# A nanobody against a bacterial antitoxin

The surface this nanobody covers on its target, a bacterial antitoxin, spans the N-terminus, a pair of strands with their neighboring loops, and a helical face bearing two phenylalanines.

Target sequence: MQTFTVNEAKTQFDELIDQVQREPILITRHNSVLGVMASGQDYQAMRVFFADRLQRTLTQSAKEARSRGLTEERLKQLMADEH

Starting nanobody: QVQLQESGGGLVQPGGSLRLSCAASGSFDFIIDMGWYRQTPGNQRELVATITFIGRTKYADSLKGRFTISRENAENTVYLQMNSLKPEDTAIYYCKYRVIDSDNRLESYWGQGTQVTVSS

This is the structural model for those sequences.
């Protein structure tokens, strides 16, 4: 993805708008990302990407919670067998 | 720490095909794009192809559809399919990932490179 500094965005705004139609553009200052400019179409693609990423994260967290439950259950069983 | 591991290079005859892959180990905050670059002795690295996190691709003009970049959405892995290879494609191929870190800084990571040699 292309980057434009704040100064480049100010002085080359017409070029920025043209490039945004091809891909999202990062707006930076001192290598810090201040924002992202995107076409309406690419904005919708971003929404889909982040929704999918969130779903994968939730699925993994559910798997980890089940694993911890099974581990705790085995520990309880081992402690009970000390008798 | 992020580490990139390339694979799939090697020796191939002219007209042959190779598929390079680059996988990341460790954790990233956000990968904004991934790409492939190549370098011959005595020259600077040149862009081969890039792909953004939303799937937008860019290719060097000289490749004219012989190479295809793709990514695996779930695995943070980027691929380069190289077809109709020519001796002039002989180079070290490097993968590059660009990341926005937890401090909103733009960071770049490079692989160690994989050799592609095209000769009869």
């Amino acid at each position: 993805m292309q980057t434009f500094t704040v100064n480049e965005a100010k002085t080359q705004f017409d070029e920025l708008i043209d490039q945004v139609q091809r891909e999202p553009i990062l707006i930076t200052r001192h290598n810090s990302v201040l924002g992202v400019m995107a076409s309406g179409q690419d904005y919708q693609a971003m929404r889909v990407f982040f929704a999918d990423r969130l779903q994968r994260t939730l699925t993994q967290s559910a798997k980890e919670a089940r694993s911890r439950g099974l581990t705790e259950e085995r520990l309880k069983q081992l402690m009970a067998d000390e008798h | 720490q992020v580490q990139l591991q390339e694979s799939g290079g090697g020796l191939v005859q002219p007209g042959g095909s190779l598929r390079l892959s680059c996988a990341a180990s460790g954790s990233f905050d956000f990968i904004i794009d991934m790409g492939w670059y190549r370098q011959t002795p005595g020259n600077q690295r040149e862009l081969v192809a890039t792909i953004t996190f939303i799937g937008r691709t860019k290719y060097a003009d000289s490749l004219k559809g012989r190479f295809t970049i793709s990514r695996e959405n779930a695995e943070n892995t980027v691929y380069l399919q190289m077809n109709s290879l020519k001796p002039e494609d002989t180079a070290i191929y490097y993968c590059k990932y660009r990341v926005i870190d937890s401090d909103n800084r733009l960071e770049s990571y490079w692989g160690q490179g994989t050799q592609v040699t095209v000769s009869s």

Numbering runs sequentially along each chain, without an antibody scheme. All structures and binding effects here are computed, not measured. Each design makes substitutions in the baseline, the best nanobody so far.

## Design 1

What do T52H and K58T in CDR2 do alongside I100L in CDR3?

Computed binding goes down, and no reliable pose emerges. In the baseline, binder Thr52 rests on target Met1, Ile100 on target Val33, and Lys58 grazes target Gln2. Histidine may crowd Met1, but the three effects cannot be separated.

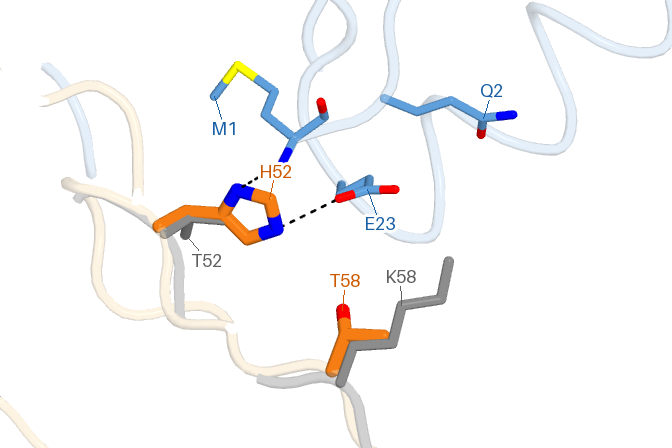
T52H and K58T near target Met1, Gln2 and Glu23, with old side chains gray, new ones orange and target residues blue. Throughout, dashed lines are the polar contacts of just the one model drawn; some don't hold up in repeat predictions, and the text doesn't count them.

## Design 2

How does I32V, a shortening in CDR1, fare?

The prediction is about level, so the baseline stays. Isoleucine leans on target Leu26, whereas valine only brushes Leu26 and Met1. The extra carbon apparently contributes little.

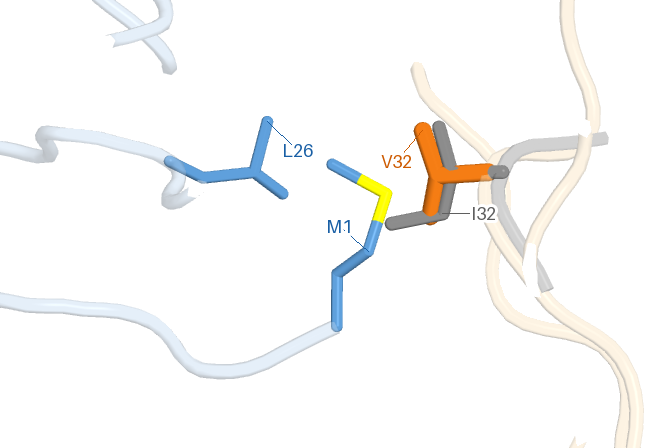
I32V beside target Met1 and Leu26.

## Design 3

What about I32P at the same position?

It comes out ahead in the prediction and becomes the baseline. Proline packs against target Met1 as well as Leu26. Elsewhere, binder Asp29 gains a salt bridge to target Arg53, Asp33 meets target Met1, and framework Ala74 meets target Arg56. The ring may hold CDR1 in a shape that suits this surface.

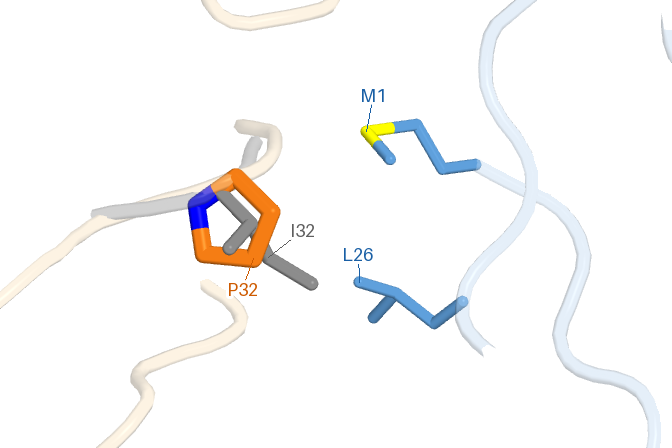
I32P beside target Met1 and Leu26.

## Design 4

What follows from L106H in CDR3?

Predicted binding falls. Histidine keeps the backbone pairing with target Asn31 but loses a second hydrogen bond there, and lies against Asn31 and Val33 instead of Leu26. Binder Pro32 also leaves Leu26, while Ile100 reaches it. Leucine probably makes the better nonpolar cover for that residue.

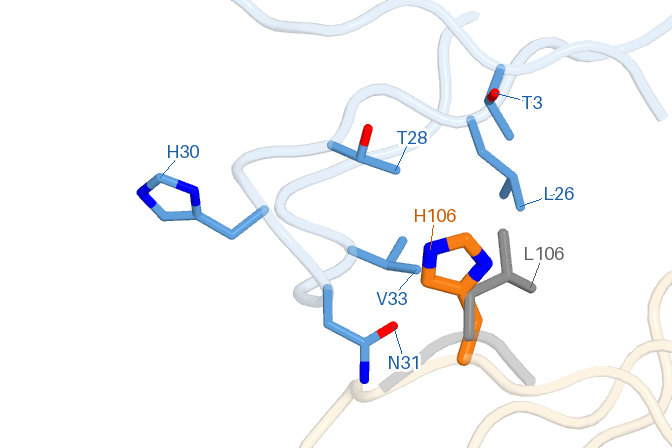
L106H among target Leu26, Asn31 and Val33.

## Design 5

How do D29L, P32V and K58N perform together?

They come out behind in the prediction. Binder Leu29 keeps a backbone hydrogen bond to target Arg53 but cannot form aspartate's salt bridge, and Asn58 loses lysine's bridge to target Glu23. Val32 still covers target Met1 and Leu26, yet framework contacts with target Phe49 and Arg56 vanish. Lost charge pairs or a looser CDR1 could be responsible.

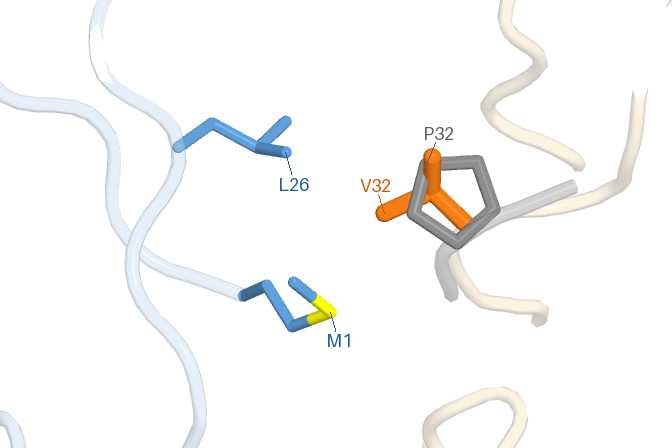
P32V beside target Met1 and Leu26.

## Design 6

What happens with D29F and F30L in CDR1, plus N104M and S108E in CDR3?

Computed binding goes up, and all four carry forward. Binder Leu30 takes over the packing on target Phe49 and Phe50, and Phe29 retains the backbone bond to target Arg53. Met104 adds nonpolar contact to the backbone pairing with target Val33, a plausible but unisolated benefit. Position 108 has no lasting contact before or after. The salt bridges from binder positions 29 and 58 both disappear, so neither seems essential.

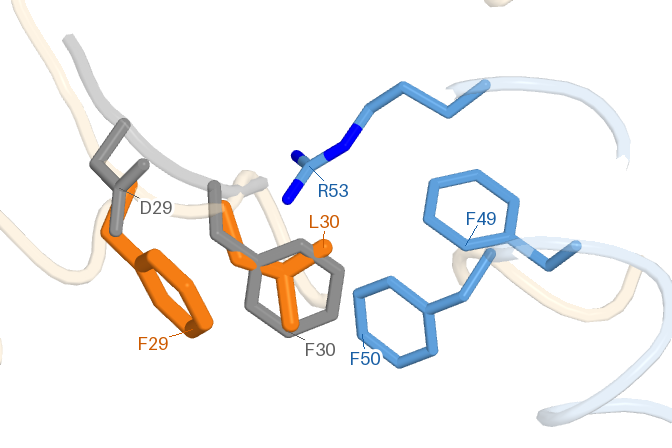
F30L and D29F facing target Phe49, Phe50 and Arg53.

## Design 7

Where do T52I, R56P and R98Y leave the nanobody?

It falls far behind in the prediction, without a dependable pose. In the baseline, binder Arg56 bonds to the backbone of target Arg22 and pairs with Asp42, which proline's side chain cannot do. Binder Arg98 bonds to target Met1 and Thr3, and Thr52 touches Met1, so both ends of this patch change at once.

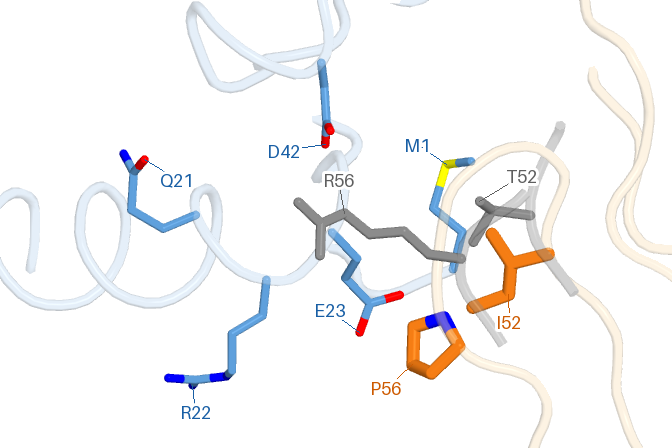
R56P and T52I near target Met1, Arg22, Glu23 and Asp42.

## Design 8

What is the effect of L30A, T52A, F53Y and R105Y?

Computed binding drops sharply, and the placement is uncertain. The alanines shorten binder side chains that cover target Phe49, Phe50 and Met1. Tyrosine adds a hydroxyl where binder Phe53 nestles among those residues and Met46. Disturbing this hydrophobic cluster is a likely cause, though binder Arg105, which bonds to target His30 and Ser32, changes too.

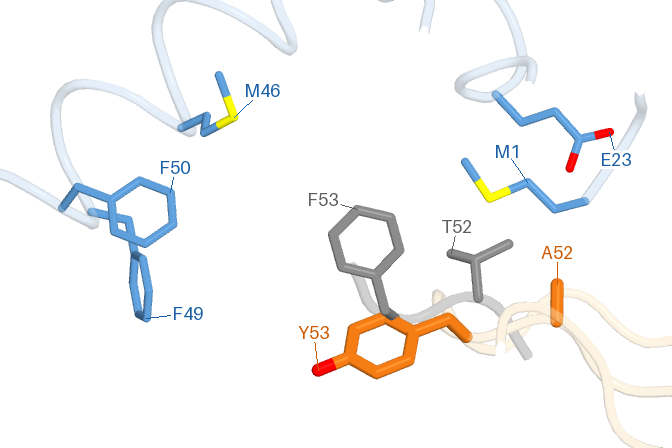
F53Y and T52A near target Met1, Met46, Phe49 and Phe50.

## Design 9

How does the polar trio F29E, L30Q and F53E do?

This design comes out far behind in the prediction and finds no convincing pose. Glutamate at binder position 29 could in principle pair with target Arg53. However, Gln30 and Glu53 replace the nonpolar partners of target Phe49 and Phe50, where burying polar or charged groups is probably costly.

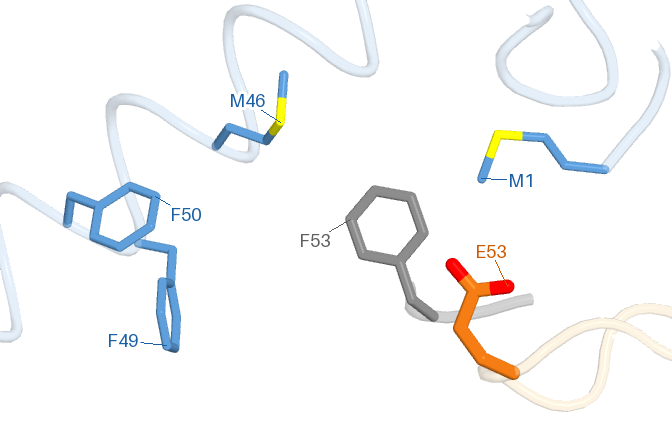
F53E against target Met1, Met46, Phe49 and Phe50.

## Design 10

What does R105Y do alone?

Computed binding barely moves, and the baseline stands. Tyrosine trades arginine's hydrogen bonds to target His30 and Ser32 for packing on Asn31 and Ser32, while binder Lys58 regains its bridge to target Glu23. The drop in design 8 therefore probably involves its other substitutions.

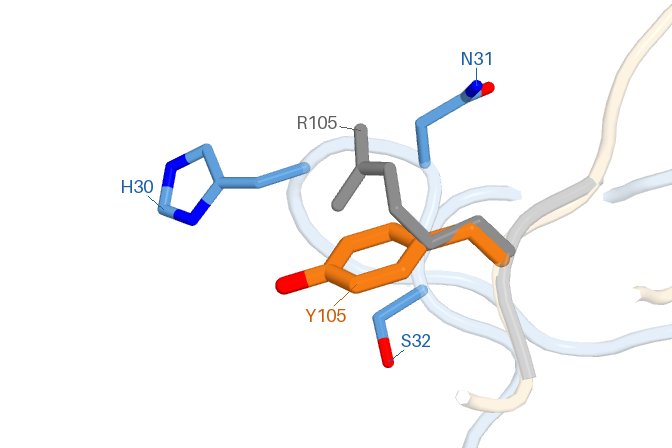
R105Y beside target His30, Asn31 and Ser32.

## Design 11

And R105H?

The prediction is again about even, so arginine stays. Histidine bonds to and rests on target Ser32 but gives up the bond to His30. With three different side chains faring alike, this position looks permissive.

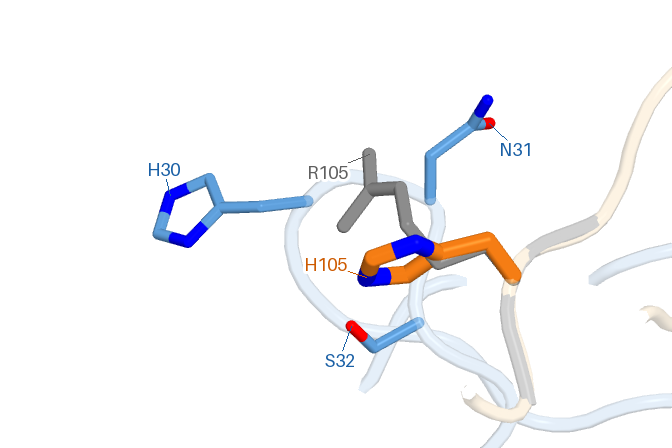
R105H beside target His30, Asn31 and Ser32.

## Design 12

What comes of F29Y, P32G, R56G and M104V?

Predicted binding goes down steeply, with no trustworthy pose. The glycines remove the binder's ring from target Met1 and its arginine from target Arg22, Glu23 and Asp42. They may also loosen two loops, although the substitutions facing target Arg53 and Val33 could contribute.

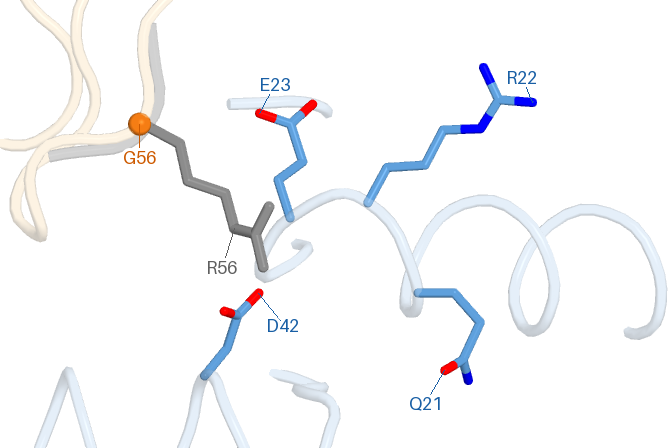
R56G laid onto the baseline's pose, near target Arg22, Glu23 and Asp42.

## Design 13

How does the binder respond to L30P, F53H, R98G and L106E?

It lands far behind in the prediction, and its pose is unresolved. Binder positions 30 and 53 both face target Phe49 and Phe50, Gly98 has no side chain to bond with target Met1 or Thr3, and Glu106 puts charge where leucine covers target Leu26. Any of these could hurt.

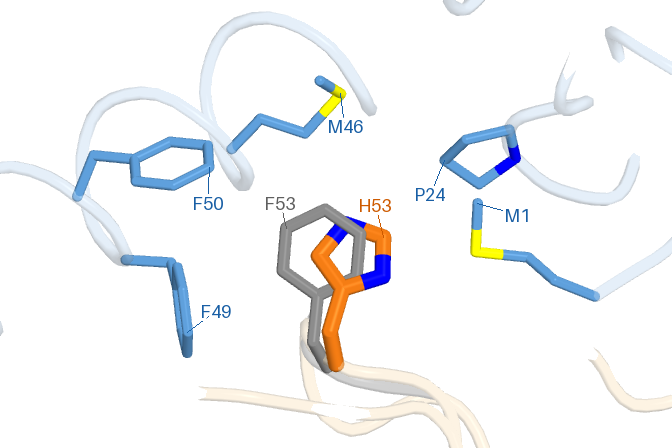
F53H laid onto the baseline's pose, near target Met1, Met46, Phe49 and Phe50.

## Design 14

What results from D33Y, F53L and R56L?

Computed binding goes down a long way, and no clear pose forms. The substitutions replace binder Asp33, which bonds to the backbone of target Met1, and Arg56, which pairs with target Asp42. Leu53 stays nonpolar but lacks the flat ring that meets target Phe49 and Phe50. Hydrophobicity alone seems insufficient across these sites.

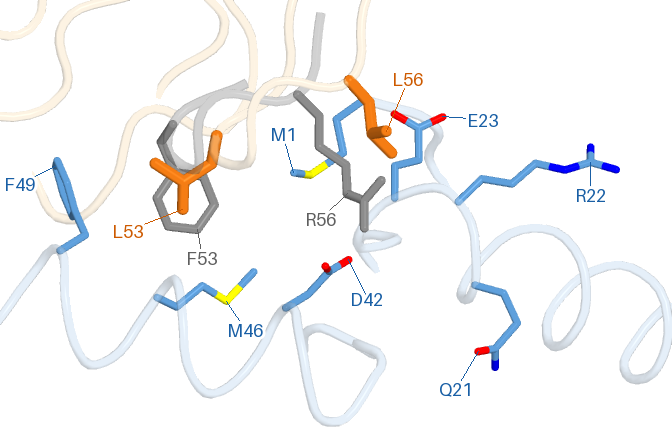
R56L and F53L near target Arg22, Asp42, Met46 and Phe49.

## Design 15

How do R56Y, R98M and E107R fare?

The combination comes out ahead in the prediction and is the new baseline. Binder Tyr56 lies against target Glu23, Pro24 and Asp42, with a hydrogen bond to Asp42 replacing the salt bridge. Met98 only skims target Met1 and Leu26, and Arg107 loses a faint touch on target Asn31. Binder Ile100 replaces Pro32 on target Leu26, while Met104 and Leu106 each shed a contact. Tyrosine's blend of packing and bonding may explain the gain, but it is not tested alone.

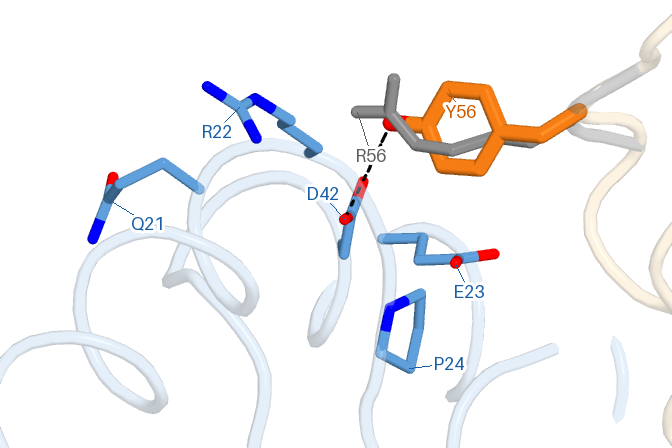
R56Y among target Arg22, Glu23, Pro24 and Asp42.

## Design 16

What about the nonpolar exchanges F29I, I54L and Y56F?

Computed binding falls sharply, leaving no reliable pose. Binder Phe56 lacks the hydroxyl that bonds to target Asp42, and Leu54 rebranches a side chain fitted among target Pro24, Asp42, Ala45 and Met46. Either could matter. Position 29 bonds to target Arg53 through its backbone, so its contacts suggest no clear cause.

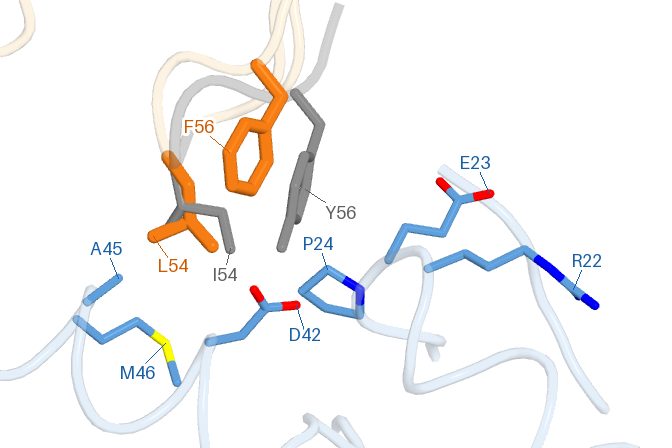
I54L and Y56F near target Pro24, Asp42, Ala45 and Met46.

## What this target wants

Design 15 is the best overall, far ahead of the start in the prediction and with a confidently modelled interface. It carries D29F, F30L, I32P, R56Y, R98M, N104M, E107R and S108E.

Its sequence: QVQLQESGGGLVQPGGSLRLSCAASGSFFLIPDMGWYRQTPGNQRELVATITFIGYTKYADSLKGRFTISRENAENTVYLQMNSLKPEDTAIYYCKYMVIDSDMRLREYWGQGTQVTVSS

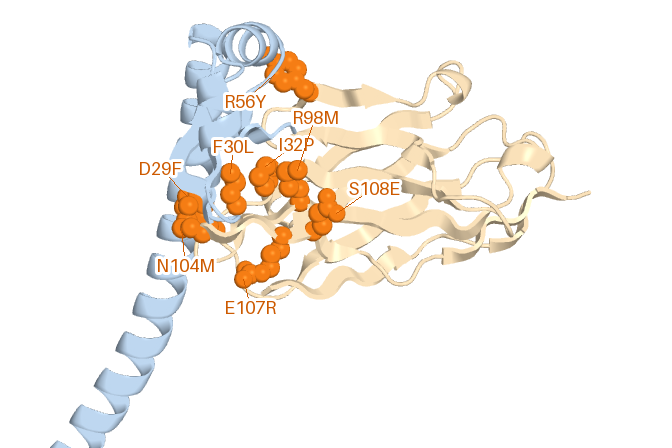
The final complex, with the target pale blue, the binder pale orange and side chains that differ from the start as orange spheres.

The predictions favor a nonpolar center: binder Leu30 and Phe53 over target Phe49 and Phe50, with Ile54 between target Pro24 and Met46. At target Met1 they favor binder Pro32, the only substitution shown to help alone, with Asp33 bonding to the backbone. Position 56 appears to suit a large side chain that can bond to target Asp42, such as tyrosine or arginine.

In CDR3, the favored arrangement pairs the backbones of binder residues 104 and 106 with target Val33 and Asn31, while Ile100 and Leu106 cover target Leu26. Position 105 tolerates variety.

The predictions argue against histidine at binder position 106, polar groups in the nonpolar center, and loss of hydrogen bonding at 56. Every design that alters binder Thr52, Phe53 or Ile54 also falls behind, although those warnings, like the one at 56, rest on combined substitutions.